How does a protein grip a surface crowded with negative charge? The site in question, on a DUF7674 domain-containing protein from Paenibacillaceae, was mostly helical, with glutamates scattered among histidines and small hydrophobic patches. Carboxylates are comfortable in water, so a binder that covers them must offer something in return.

The target sequence: MDYEELINYLLIQFPSLKEEYLENEHMHGLPHCVYETILVPEIEVWCKTKNDNNLVKLSDFLEELLLSDDSKIKEVVNVSVLEPIVLGSKDIIPYLSRHLHEVSQQELDYWQKRYSINDN

The starting binder, a nanobody: QVQLQESGGGLVQAGGSLRLSCAASGTIDSIVQSGWYRQAPGKEREFVAAIYRSGITDYADSVKGRFTISRDNAKNTVYLQMNSLKPEDTAVYYCAVFVRAPGVRFAKVYWGQGTQVTVSS

All the structures and binding outcomes here were computed, and none was measured. Residues are numbered sequentially along each chain, not by an antibody scheme. Each trial made one mutation in the incumbent, the best design up to that point.

The first trial changed Phe106 to Tyr in the binder's CDR3 loop, where the phenylalanine rested against the target's Glu20. Predicted affinity turned out higher, and Tyr106 joined the incumbent. The new ring touched the same glutamate, so the contacts did not explain the gain, though a hydroxyl may suit such polar surroundings.

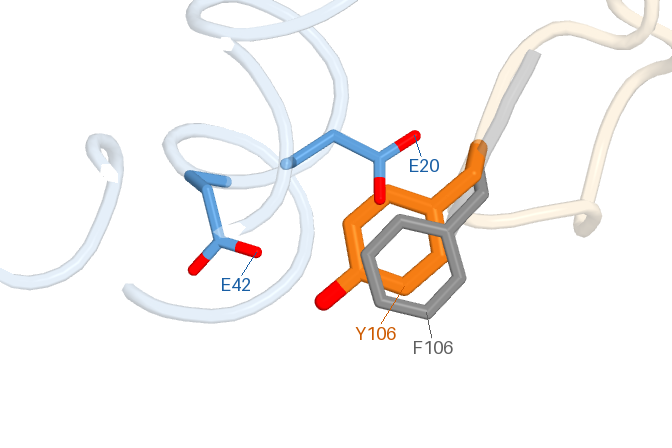
Phe106 to Tyr near Glu20 and Glu42, with the old side chain in gray, the new one in orange and target residues in blue. These views use one predicted model apiece and draw its polar contacts as dashes; the discussion ignores those that don't recur across predictions.

Next came Tyr106 to Val, replacing that ring beside the target's Glu20 with a short, branched side chain. Put simply, the binder was predicted to stick less tightly, and tyrosine stayed. Valine still reached Glu20, which suggested that a broad aromatic face offered more than contact alone.

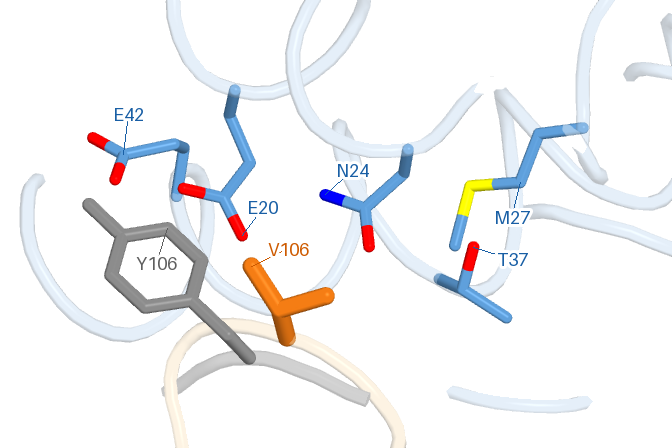
Tyr106 to Val, with target residues Glu20, Thr37 and Glu42.

In CDR1, Gln33 to Arg altered a residue that lay against the target's Cys33. The model suggested far lower affinity, and the mutation was dropped. No reliable pose emerged, so any explanation is a guess, but the longer arginine may have lacked room.

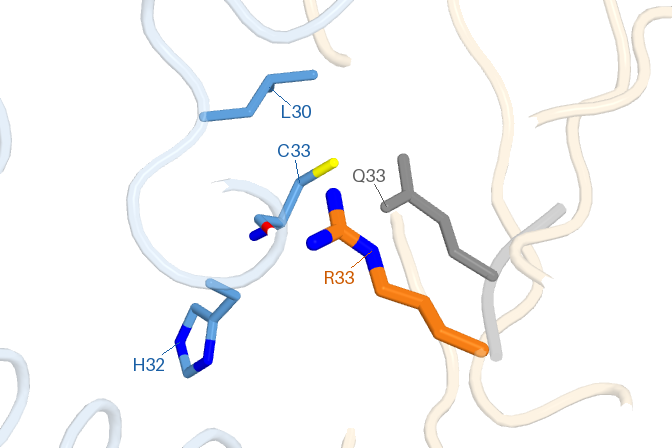
Gln33 to Arg, with target residues Leu30, His32 and Cys33.

Asp58 to Glu lengthened a CDR2 side chain that only grazed the target's Tyr3, Leu30 and His32. Computed affinity came out higher, and Glu58 was carried forward. The glutamate formed a hydrogen bond to Tyr3, probably because one extra methylene brought its carboxylate within reach.

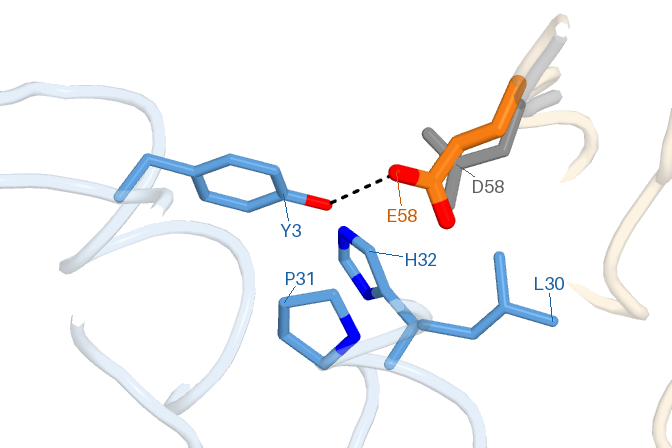
Asp58 to Glu, with target residues Tyr3, Leu30 and His32.

Arg105 to Val replaced a CDR3 residue that formed a salt bridge with the target's Glu42. This binder was expected to hold less tightly, so the incumbent stood. Valine settled against the target's Pro41 and Val45. Elsewhere, binder Tyr106 gained contact with target Ile38 and Glu42, while binder Val32 lost target Glu36. The broken salt bridge was one possible cost, but the fit of valine itself could equally have been responsible.

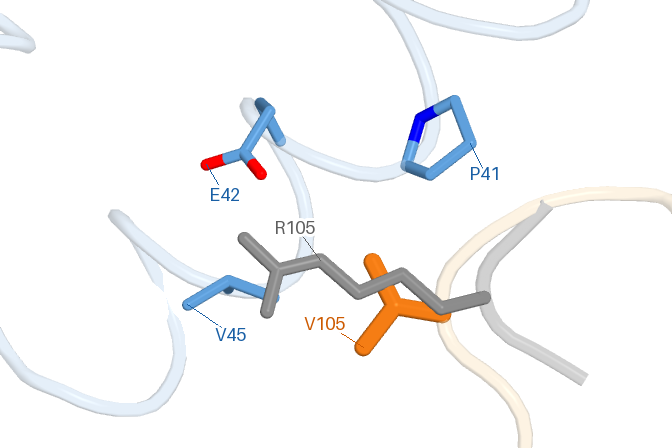
Arg105 to Val, with target residues Pro41, Glu42 and Val45.

In CDR2, Arg53 to Trp put a large neutral ring where arginine had paired with the target's Glu83. The model put affinity far below the incumbent's, and arginine remained. The variant could not be placed with confidence, although losing a positive charge while adding rigid bulk was a plausible cause.

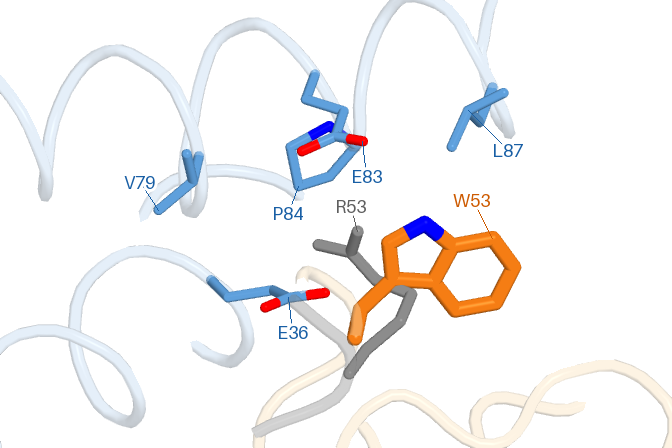
Arg53 to Trp, with target residues Glu36, Val79 and Glu83.

Next door, Tyr52 to Arg exchanged a ring that leaned on the target's His32 and Cys33 for a flexible, charged chain. Predicted affinity turned out much lower, and the mutation was discarded. Arginine kept touching His32 and made a salt bridge with target Glu36, but the Cys33 contact disappeared, as did that between binder Ser54 and target Val79. Even on this acidic surface, a new charge pair apparently could not replace the ring's fit.

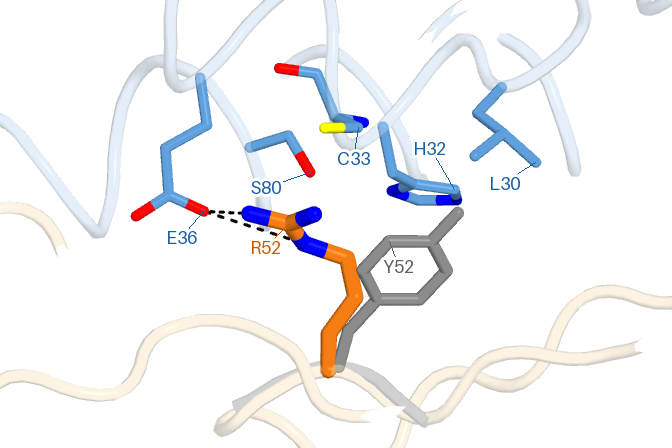
Tyr52 to Arg, with target residues His32, Cys33 and Glu36.

Glu58 to Leu put a hydrocarbon in place of the carboxylate bonded to the target's Tyr3. In short, the modelled grip loosened, and Glu58 stayed. Leucine lay against target Tyr3 and Leu30, and other contacts shifted: binder Tyr52, for example, left target Cys33 for Val79 and a hydrogen bond to Glu36. Greasy contact with Tyr3 seemed a poor substitute for a hydrogen bond, though the wider rearrangement may also have mattered.

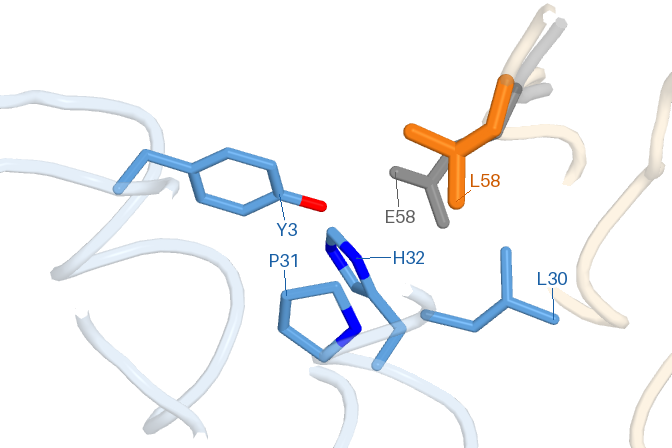
Glu58 to Leu, with target residues Tyr3, Leu30 and His32.

Phe98 to Asp placed a small acid in CDR3, where a ring had touched the target's His26, Met27 and Cys33. The model suggested much higher affinity, and Asp98 entered the incumbent alongside Glu58 and Tyr106. Of those partners, aspartate kept only His26, but now hydrogen-bonded to it. Binder Val32 also gained target Thr37, and binder Tyr106 gained target Ile38 and Pro41. A carboxylate is a natural partner for histidine, and shedding the ring may have let the loops settle closer.

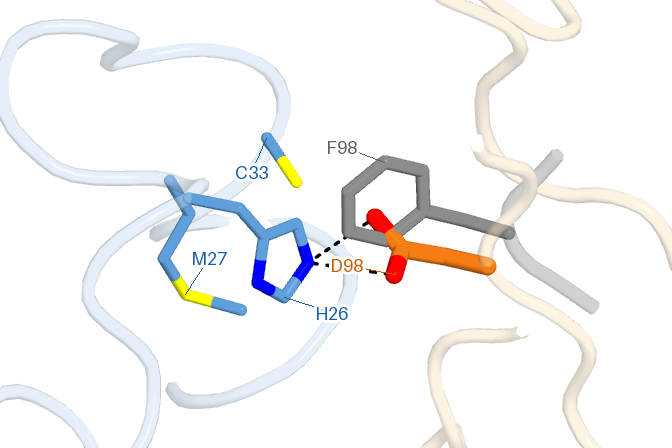
Phe98 to Asp, with target residues His26, Met27 and Cys33.

Arg53 to Gly removed a side chain that by now bridged the target's Glu36 and Glu83 and hydrogen-bonded to the backbone of its Val79. Computed affinity came out lower, so arginine was retained. Glycine scarcely reached Glu36, and binder Ile56 lost contact with target Glu75. Together with the tryptophan result, this pointed to a need for a long, positive side chain between the two acids.

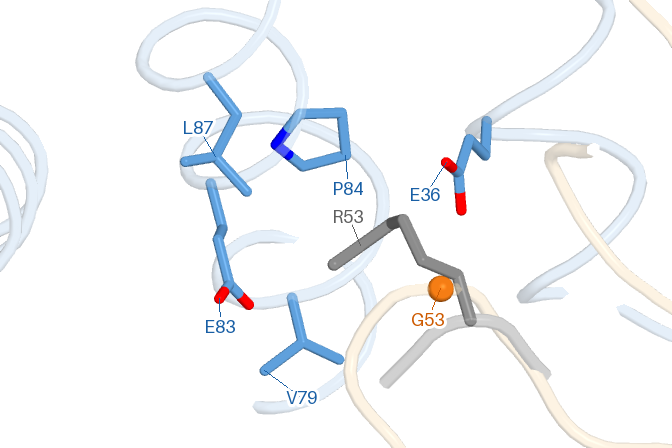
Arg53 to Gly, with target residues Glu36, Val79 and Glu83.

Arg105 to Gly made the same swap in CDR3, where arginine paired with the target's Glu42 and touched its Val45. The binder was predicted to stick about as well as before, and the incumbent was kept. Glycine only brushed target Pro41, but the binder's Pro102 met target Gly88, its Gly103 backbone hydrogen-bonded to target Glu44, and its Tyr106 touched Glu42. The salt bridge therefore looked dispensable, perhaps because glycine let the loop compensate in a way that valine had not.

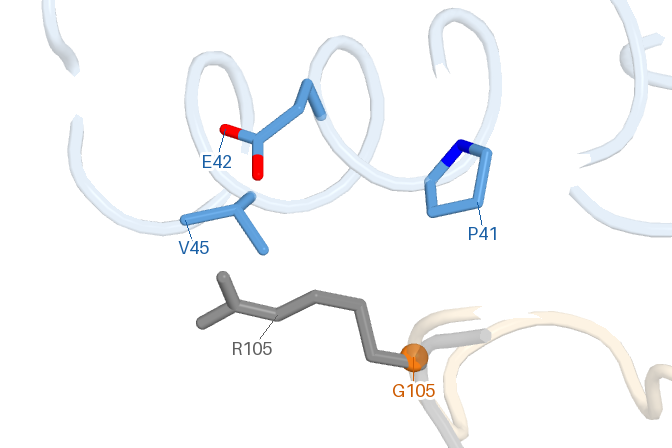
Arg105 to Gly, with target residues Pro41, Glu42 and Val45.

Tyr52 to Thr kept a hydroxyl but took away the ring lying on the target's His32 and Cys33. According to the model, affinity fell sharply, and tyrosine stayed. Threonine made only glancing contact with target His32 and Glu36. Binder Ala107 lost target Thr37, although binder Glu58 and Tyr106 picked up contacts. Like arginine before it, threonine missed Cys33, strengthening the case that the ring's shape mattered.

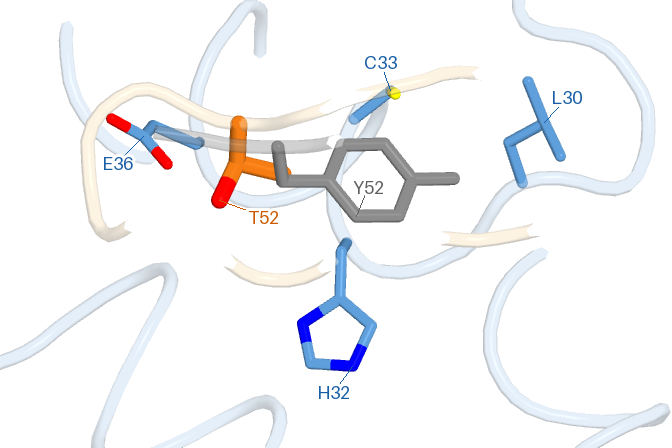
Tyr52 to Thr, with target residues His32, Cys33 and Glu36.

Arg100 to Tyr changed a CDR3 residue that ran along the target's Pro41 and formed a salt bridge with its Glu44. Predicted affinity turned out lower, leaving the incumbent in place. Tyrosine merely skimmed target Glu36, Thr37 and Pro41, and binder Tyr106 lost target Ile38. Arginine probably did two jobs here, packing with its stem and pairing with its tip, and the ring did neither well.

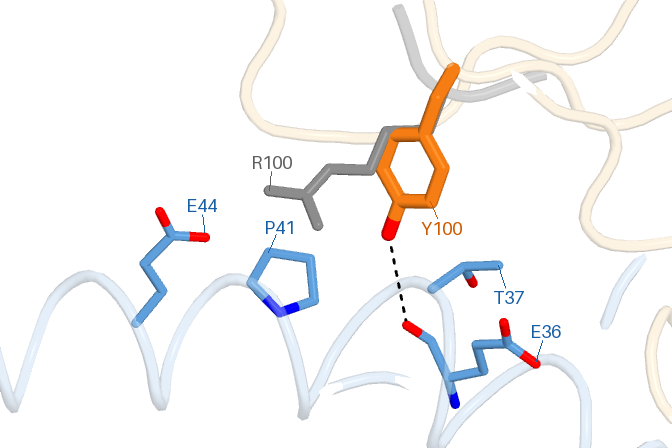
Arg100 to Tyr, with target residues Glu36, Thr37, Pro41 and Glu44.

Ile56 to Asn introduced a polar group of similar size where CDR2 nestled against the target's His32, Glu75 and Val79. Put simply, the binder was expected to stick far less tightly, and isoleucine was kept. Asparagine hydrogen-bonded to His32 and Glu75 but lost Val79. Those bonds likely just replaced bonds to water, leaving nothing to pay for the missing hydrophobic contact.

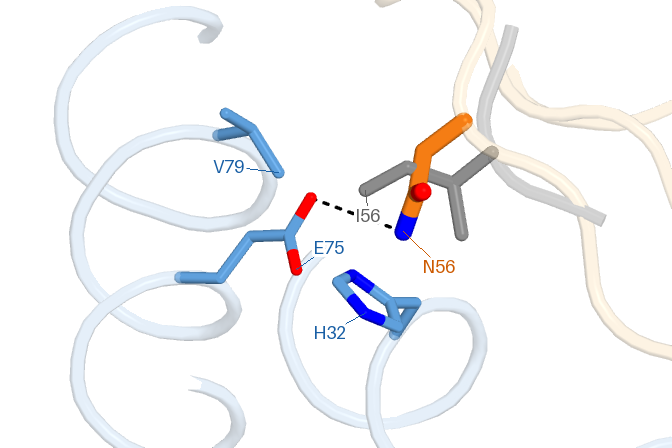
Ile56 to Asn, with target residues His32, Glu75 and Val79.

Glu58 to Lys reversed the charge of the residue bonded to the target's Tyr3. The model suggested far lower affinity, and glutamate remained. Lysine abandoned Tyr3, touching target Leu30 and hydrogen-bonding to the backbone of target Gly29, while binder Arg53 added packing against target Glu36. With aspartate, leucine and lysine all trailing glutamate, this position appeared to need both a carboxylate and enough reach.

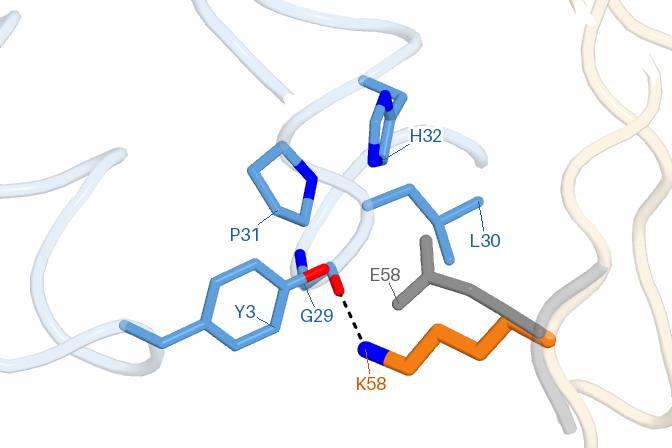
Glu58 to Lys, with target residues Tyr3, Gly29 and Leu30.

The best design overall combined Asp58 to Glu, Phe98 to Asp and Phe106 to Tyr. It had a confidently modelled interface and was predicted to bind far better than the starting nanobody.

Its sequence: QVQLQESGGGLVQAGGSLRLSCAASGTIDSIVQSGWYRQAPGKEREFVAAIYRSGITEYADSVKGRFTISRDNAKNTVYLQMNSLKPEDTAVYYCAVDVRAPGVRYAKVYWGQGTQVTVSS

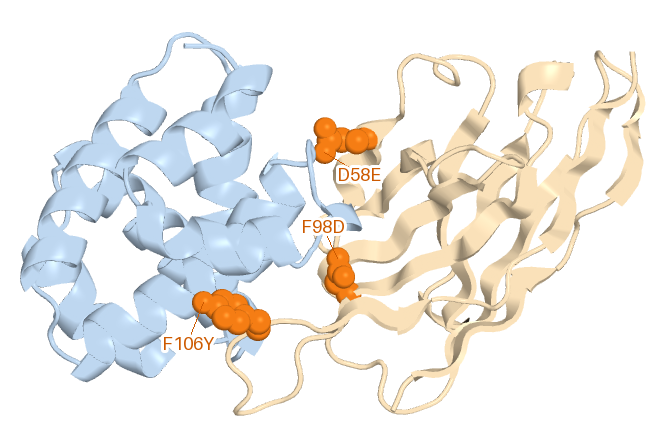
The final complex, with the target in pale blue, the binder in pale orange and the mutated side chains of Glu58, Asp98 and Tyr106 as orange spheres.

In the binder's CDR2, the predictions favored an aromatic Tyr52 against target His32 and Cys33, and a hydrophobic Ile56 against target Val79. They also favored a positive Arg53 between target Glu36 and Glu83, and an acid at position 58 long enough to reach target Tyr3.

In CDR3, they favored a small, acidic Asp98 beside target His26, which the framework's Tyr37 and Trp111 also contacted, and Arg100 paired with target Glu44. Position 106 did best with tyrosine, which in the final model lay against target Glu20, Ile38 and Pro41 and hydrogen-bonded to Glu42. Position 105 accepted arginine or glycine but fared worse with valine.

The changes to avoid, by these predictions, were giving up the ring at 52, making 56 polar, replacing the arginines at 53 and 100, and adding positive charge at 33, 52 or 58. For all its acidity, this target favored side chains matched to their immediate neighbors over a generally more positive binder.